Stepwise changes to a nanobody against a Pasteurellaceae zinc-binding domain-containing protein

Target sequence: MARQFKVTELGVEIQCSKCRDFYPADTEFFYKQSRDKWGLHSWCKACYVEQPSAIARRKRYAEKVAKRKPKEEAQNAHR

Starting nanobody, numbered sequentially along the chain: QVQLVESGGGSVQAGGSLRLSCAASGKTFNIKVMGWFRQAPGKEREGVAALDTSDGSTYYADSVKGRFTVSLDNAKNTVYLQMNSLKPEDTALYYCAAFVIYDDDDDTITPKMYWGQGTQVTVSA

The predicted pose of the binder on its target:
Amino acid sequence: MARQFKVTELGVEIQCSKCRDFYPADTEFFYKQSRDKWGLHSWCKACYVEQPSAIARRKRYAEKVAKRKPKEEAQNAHR
Amino acid sequence: QVQLVESGGGSVQAGGSLRLSCAASGKTFNIKVMGWFRQAPGKEREGVAALDTSDGSTYYADSVKGRFTVSLDNAKNTVYLQMNSLKPEDTALYYCAAFVIYDDDDDTITPKMYWGQGTQVTVSA
Repeated sequence: MARQFKVTELGVEIQCSKCRDFYPADTEFFYKQSRDKWGLHSWCKACYVEQPSAIARRKRYAEKVAKRKPKEEAQNAHR
Repeated sequence: QVQLVESGGGSVQAGGSLRLSCAASGKTFNIKVMGWFRQAPGKEREGVAALDTSDGSTYYADSVKGRFTVSLDNAKNTVYLQMNSLKPEDTALYYCAAFVIYDDDDDTITPKMYWGQGTQVTVSA
């Protein structure tokens, strides 16, 4: 589906697909995503940070780092 | 850098029609949106109609829906605004605008708006 946009006194705004609100089409309000036709993530930064999957992904990564062998980190650091 | 040249403005009686044209030149390959804004005396500038150049999707202000049509000739890099059923409240200076997205860094998208000089539309009762 085409991403909705509008033109306002602030310039061009695109819709966040999560909260449905419109924000300026720039990286102040959206994370960069090169695969998007606008180059901007479909969710605004506020919605992206609050999503449960982003929280879960950060938690899973932290668990992987905690299980990483110290030997692997030391070997990479000496390269 | 984008240059915009507008034409087609003028005076008409209420109920009449006008067609505005705006030709873009320069580094036009990065234009994401082309469209029209207007400003009446003593009022703030407002967006009127615009077109996403990548998929043809459009935006129209509520006050012009059903009366105005924005279109694009990609071969000429020219956007048009067909204005039908004109009303005195449509009287304004109409500006063509081009919205360009610059990918300055890996993590930054910086938009830029380019503006034409404006063309006057006057609708008499």

All structures described here, and all gains and losses in binding, are computational estimates rather than measurements.

Step 1. Phe99→Lys, Ile109→Arg and Pro111→Ser, in the CDR3 loop of the starting template, were predicted to weaken binding greatly. Phe99 had rested against target Val12, Ala25 and Trp38, Ile109 against target Thr27, Lys32 and Leu40, and Pro111 against target Asp26. The variant could not be placed reliably, perhaps because polar side chains suited this largely nonpolar surface poorly.

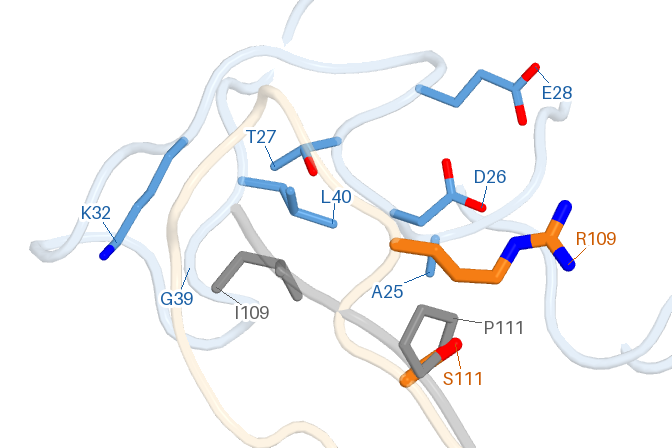
Ile109→Arg and Pro111→Ser near target Asp26, Thr27, Lys32 and Leu40, with old side chains gray, new ones orange and target residues blue. In every panel, a dashed line is a polar contact in that particular model; the text goes by what most predictions agree on, which may be fewer bonds.

Step 2. Phe99→Asp with Thr108→Asp was strongly disfavored by the calculation. No dependable binding arrangement emerged. Thr108 had only grazed target Thr27 and Lys32, so the likelier cause was the exchange of Phe99's ring for a charge beside target Val12 and Trp38.

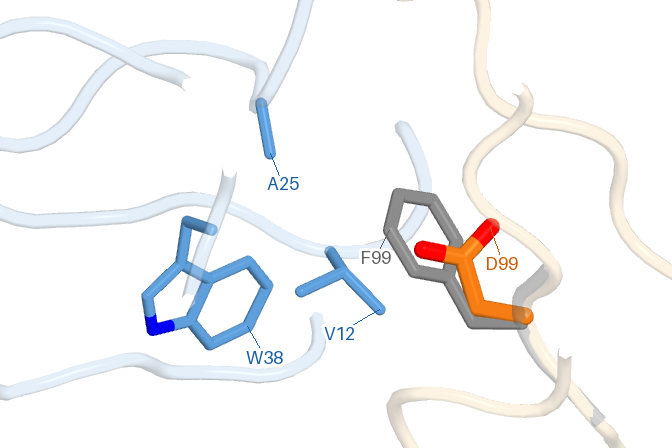
Phe99→Asp overlaid on the template's pose, with target Val12, Ala25 and Trp38.

Step 3. With Asp107→Trp and Ile109→Leu, predicted affinity rose, and this variant became the template. The nanobody shifted, and Leu109 kept the isoleucine's packing and backbone hydrogen bond to target Thr27 while also reaching target Gly39. Trp107, like the aspartate, only brushed the target. Leucine's different branching may have fitted better, although neither change was tried alone.

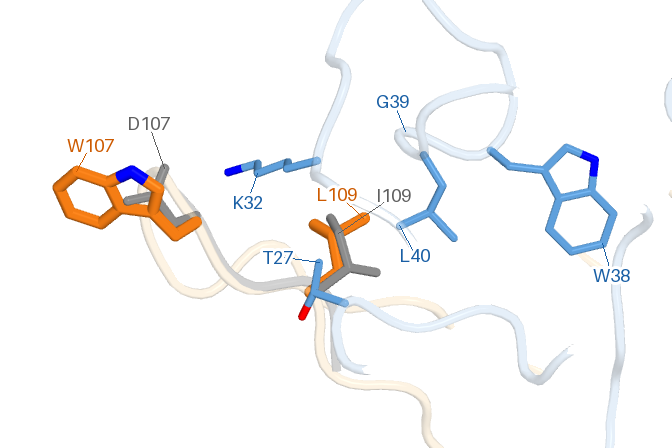
Ile109→Leu and Asp107→Trp beside target Thr27, Lys32, Gly39 and Leu40.

Step 4. Ser57→Tyr in CDR2 and Asp105→Trp in CDR3 were predicted to be very damaging. Tyr57 packed against target Ala2, Gln4 and Phe5, where serine had made little contact, and Trp107 settled against target Lys32. Position 105, however, lost its backbone hydrogen bond to that lysine. The added packing did not translate into a predicted gain.

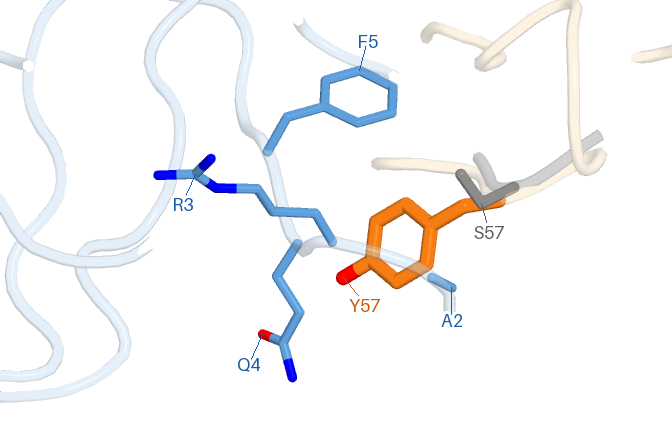
Ser57→Tyr alongside target Ala2, Arg3, Gln4 and Phe5.

Step 5. The combination of Trp107→Asp, Leu109→Asp and Lys112→Ser scored far below the template. Asp109 barely reached the surface that leucine had covered, probably because a short, charged side chain could not replace nonpolar packing. Neither Asp107 nor Ser112 made steady contact. As the nanobody moved, target Lys32 lost its salt bridge with Asp103 and its backbone hydrogen bond with Asp105.

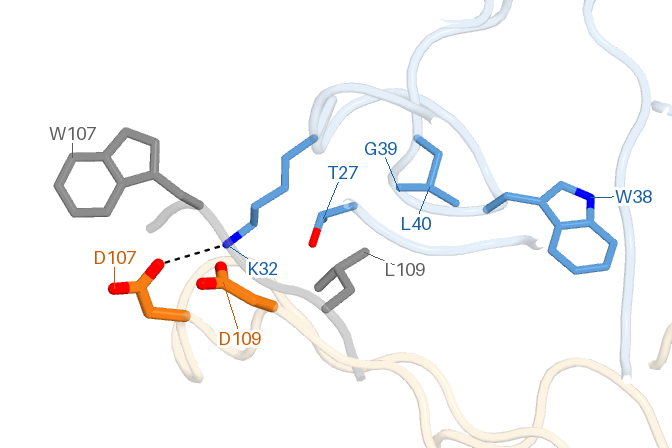
Leu109→Asp and Trp107→Asp near target Thr27, Lys32, Gly39 and Leu40.

Step 6. Ile101→Val, Trp107→Gly and Pro111→Leu were together predicted to strengthen binding, and all were carried forward in the new template. Val101 stayed against target Trp38, Gly107 formed a backbone hydrogen bond to target Lys32, and Leu111 reached target Leu40 as well as Asp26. In the shifted complex, nanobody Phe37 met target Gly11 and Met113 met target Val12, while Asp105 and Leu109 lost their backbone hydrogen bonds. Glycine's flexibility and leucine's reach may both have helped.

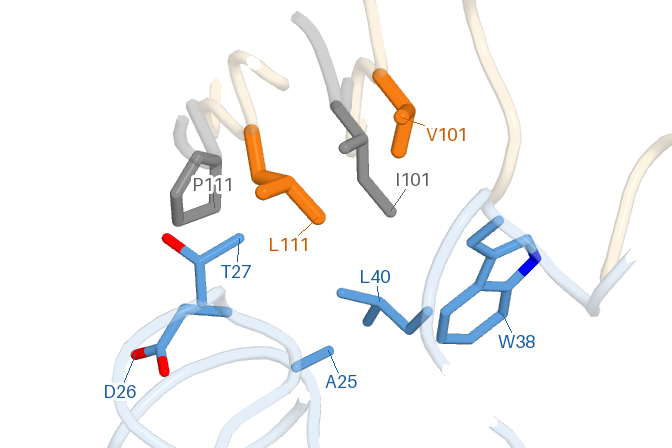
Pro111→Leu and Ile101→Val with target Asp26, Trp38 and Leu40.

Step 7. Predicted affinity fell sharply with Val33→Ile, Gly107→Asp and Leu109→Asp. In CDR1, Ile33 added target Phe5 and Val12 to valine's contact with Trp38, but both new aspartates lost hold of the target. The nanobody shifted, breaking the salt bridges from its Asp52 and Asp55 to target Lys37, and from Asp103 to target Lys32. As in step 5, aspartate seemed a poor substitute for Leu109.

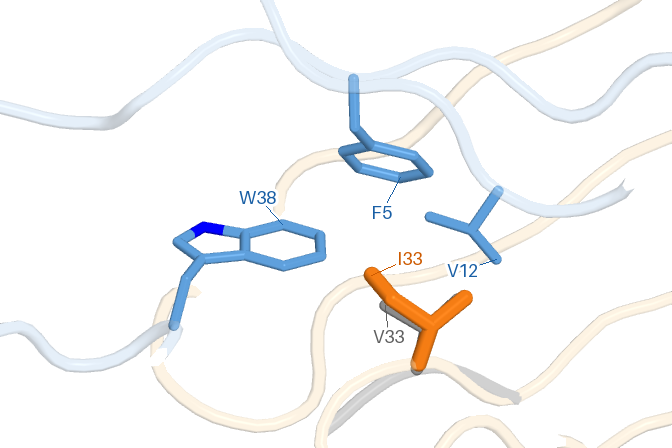
Val33→Ile among target Phe5, Val12 and Trp38.

Step 8. The CDR2 changes Leu51→Val, Asp52→Pro and Tyr59→Arg were predicted to weaken binding severely. The resulting complex was too uncertain to interpret. Leu51 had been marginal, but Asp52 had packed against target Phe5, paired with Lys37 and hydrogen-bonded to Trp38, and proline could supply neither polar interaction. The Tyr59 ring, which had covered target Phe5, Lys6 and Val7, was also gone.

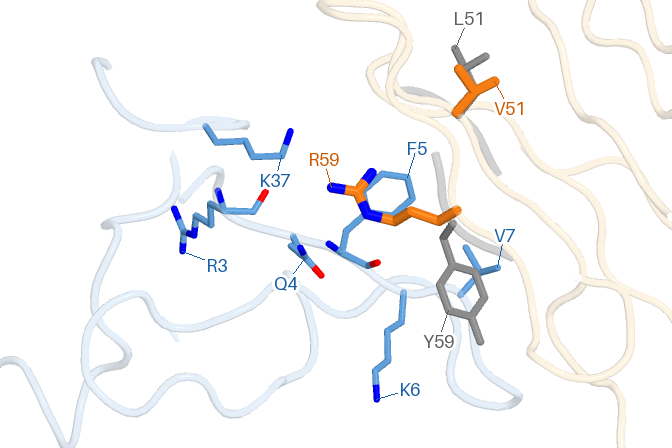
Tyr59→Arg and Leu51→Val overlaid on the template's pose, near target Phe5, Lys6 and Val7.

Step 9. Phe99→Asp with Leu111→Thr scored below the template. Asp99 kept target Val12 but lost Ala25 and Trp38, while Thr111 gave up target Asp26 and Leu40 and merely skimmed Ala25. The nanobody moved, gaining a few contacts elsewhere but losing its salt bridges to target Lys37. Both replacements were probably too small and polar to cover the same surface.

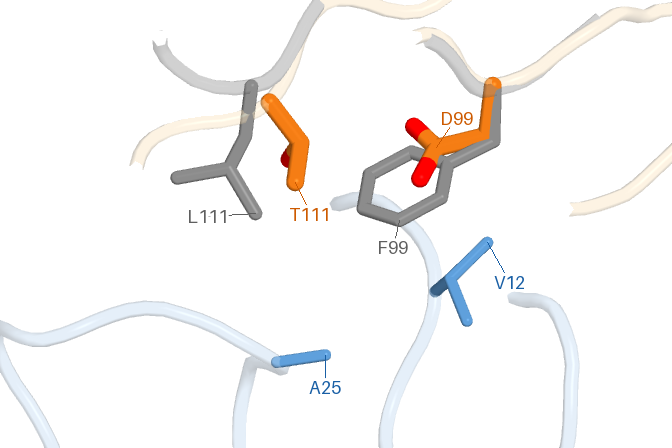
Phe99→Asp and Leu111→Thr beside target Val12 and Ala25.

Step 10. The calculation heavily disfavored Val33→Asn, Tyr59→Trp and Asp103→Trp. It found no convincing placement for the nanobody. The changes put a polar group where valine had met target Trp38, enlarged the ring beside target Phe5 to Val7, and removed the charge paired with target Lys32. Any of these could have contributed.

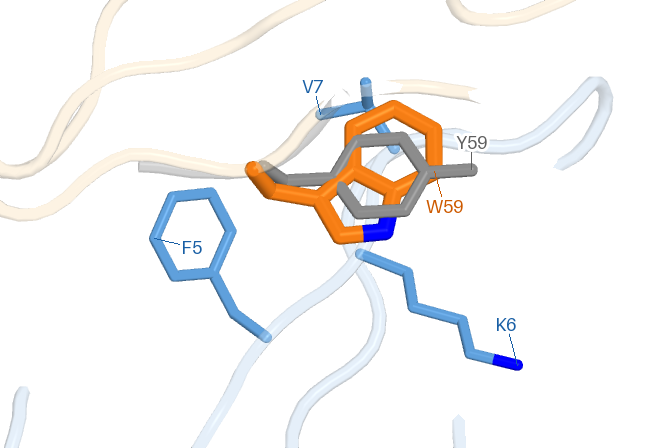
Tyr59→Trp overlaid on the template's pose, with target Phe5, Lys6 and Val7.

Step 11. Ala50→Trp and Leu51→Trp in CDR2 brought a large fall in predicted affinity. Ala50 had fitted against target Phe5 and Val7, whereas Trp50 lost Phe5 and touched Val7 and Ala74. Trp51 found no lasting partner. The nanobody was displaced, and its own Lys32 left target Trp38, suggesting too little room for so much bulk.

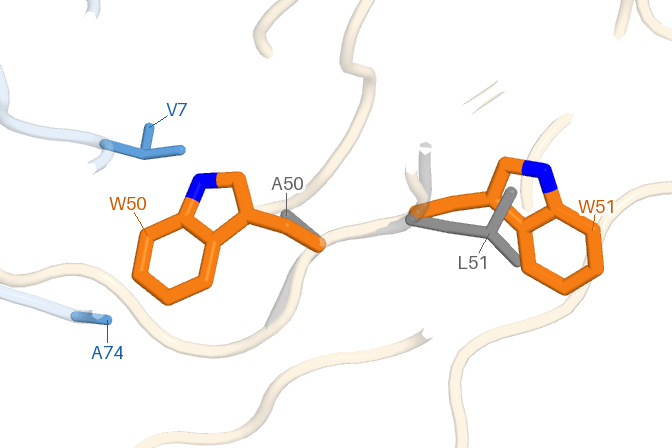
Ala50→Trp and Leu51→Trp with target Val7 and Ala74.

Step 12. Val33→Met, Gly107→Trp and Leu109→Glu were predicted to be highly damaging. The modelled complex was unreliable, leaving the new contacts unknown. Methionine lengthened the side chain facing target Trp38, tryptophan removed glycine's flexibility, and glutamate brought charge to the site by target Leu40. The last change echoed the earlier aspartates at 109.

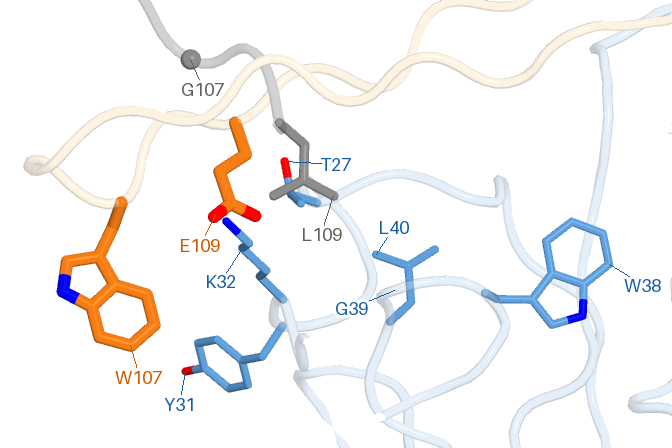
Leu109→Glu and Gly107→Trp near target Thr27, Lys32, Gly39 and Leu40.

Step 13. A variant carrying Thr53→Val, Gly107→Asp and Leu109→Ile scored far below the template. Position 53 stayed clear of the target. Asp107 lost glycine's hydrogen bond to target Lys32, while Ile109 regained the backbone bond to target Thr27 but lost Gly39. The accompanying shift pulled Phe99 off target Ala25 and Trp38, so restoring the two starting residues may have disturbed the seating of CDR3.

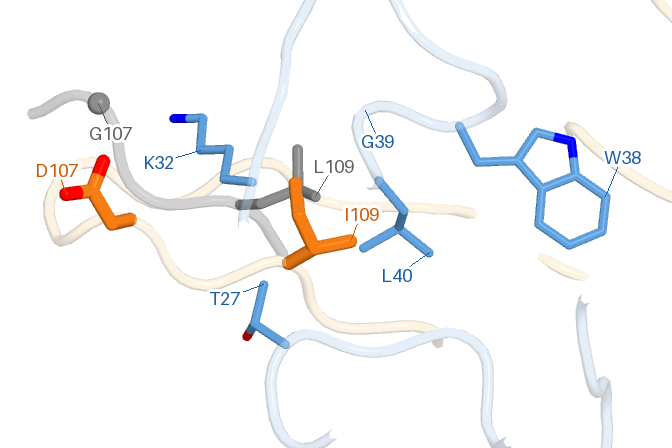
Leu109→Ile and Gly107→Asp beside target Thr27, Lys32, Gly39 and Leu40.

Step 14. Tyr59→Phe and Leu111→Val were predicted to weaken binding. Phe59 retained packing against target Phe5, Lys6 and Val7, but the shorter Val111 touched only target Asp26 and no longer Leu40. Nanobody Val101 also left target Trp38, and Phe37 left target Gly11. The contacts pointed toward position 111, although a role for tyrosine's hydroxyl could not be excluded.

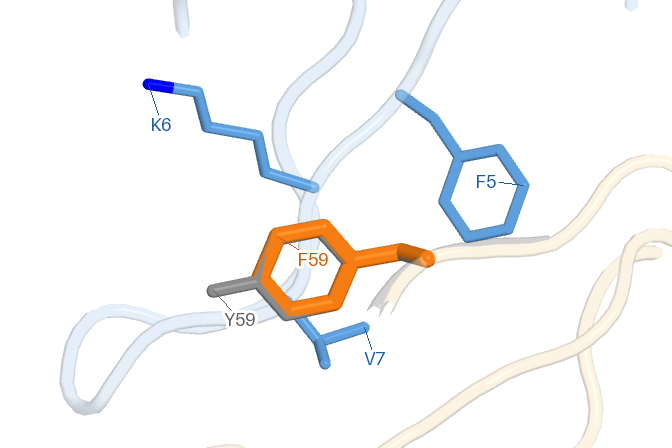
Tyr59→Phe against target Phe5, Lys6 and Val7.

Step 15. Predicted affinity fell with Tyr59→Gln and Asp103→Glu. Glu103 preserved the salt bridge to target Lys32 and added packing there. Gln59 kept only target Phe5, losing Lys6 and Val7, and nanobody Phe37 lost target Gly11. A broad, flat ring apparently covered this target strand better than a slender amide.

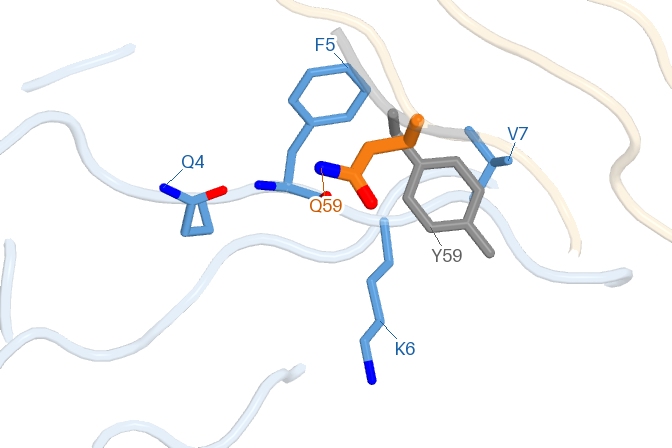
Tyr59→Gln next to target Gln4, Phe5, Lys6 and Val7.

Step 16. Tyr59→Pro with Leu109→Tyr was strongly disfavored by the calculation. Pro59 touched target Phe5 and Lys6 but missed Val7. Tyr109 stayed against target Lys32 and Gly39 and hydrogen-bonded to the Gly39 backbone, yet lost Thr27 and Leu40. The salt bridge from Asp103 to target Lys32 also broke, hinting that the larger ring fitted this site awkwardly.

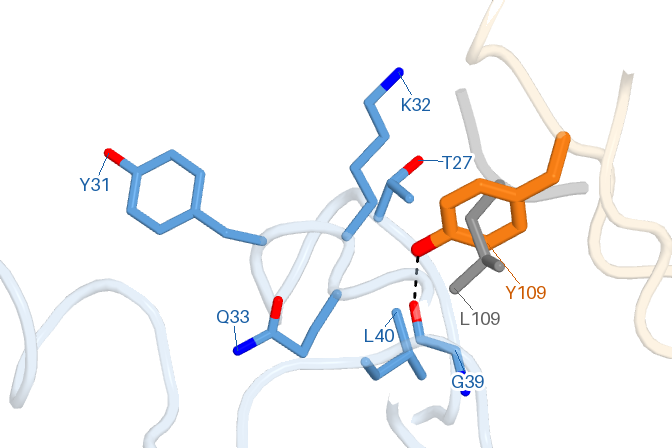
Leu109→Tyr among target Thr27, Lys32, Gly39 and Leu40.

Step 17. Ser57→Gln and Leu111→Arg were predicted to weaken binding markedly. No trustworthy complex was obtained. Ser57 had been peripheral, whereas Leu111 had packed against target Asp26 and Leu40. Arginine could in principle have paired with that aspartate, but its long, charged side chain may have spoiled the nonpolar fit.

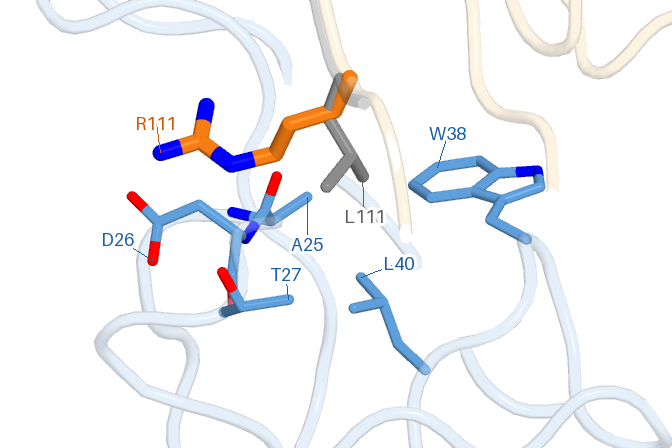
Leu111→Arg overlaid on the template's pose, near target Asp26, Thr27 and Leu40.

The best design overall came from step 6 and differed from the start by Ile101→Val, Asp107→Gly, Ile109→Leu and Pro111→Leu. Its predicted binding was far stronger than that of the starting nanobody, though its interface was modelled with only moderate confidence.

Final sequence: QVQLVESGGGSVQAGGSLRLSCAASGKTFNIKVMGWFRQAPGKEREGVAALDTSDGSTYYADSVKGRFTVSLDNAKNTVYLQMNSLKPEDTALYYCAAFVVYDDDDGTLTLKMYWGQGTQVTVSA

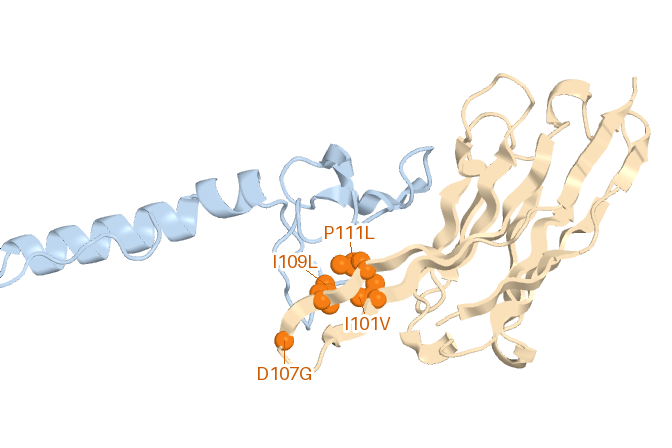
The final complex, with the target pale blue, the nanobody pale orange and side chains differing from the start as orange spheres.

Because changes always came in groups, preferences at single positions remained inferences. The predictions favored nonpolar coverage of the target: an aromatic nanobody residue at 99 against Val12, Ala25 and Trp38, tyrosine at 59 along Phe5 to Val7, a small residue at 50, valines at 33 and 101 against Trp38, and leucines at 109 and 111 against Leu40. They also favored keeping acidic residues at 52 and 55 for target Lys37, and an acid at 103 and glycine at 107 for target Lys32. They argued against charge at 99, 109 or 111, shorter side chains at 111, bulk at 50, and new contacts gained at the expense of this network.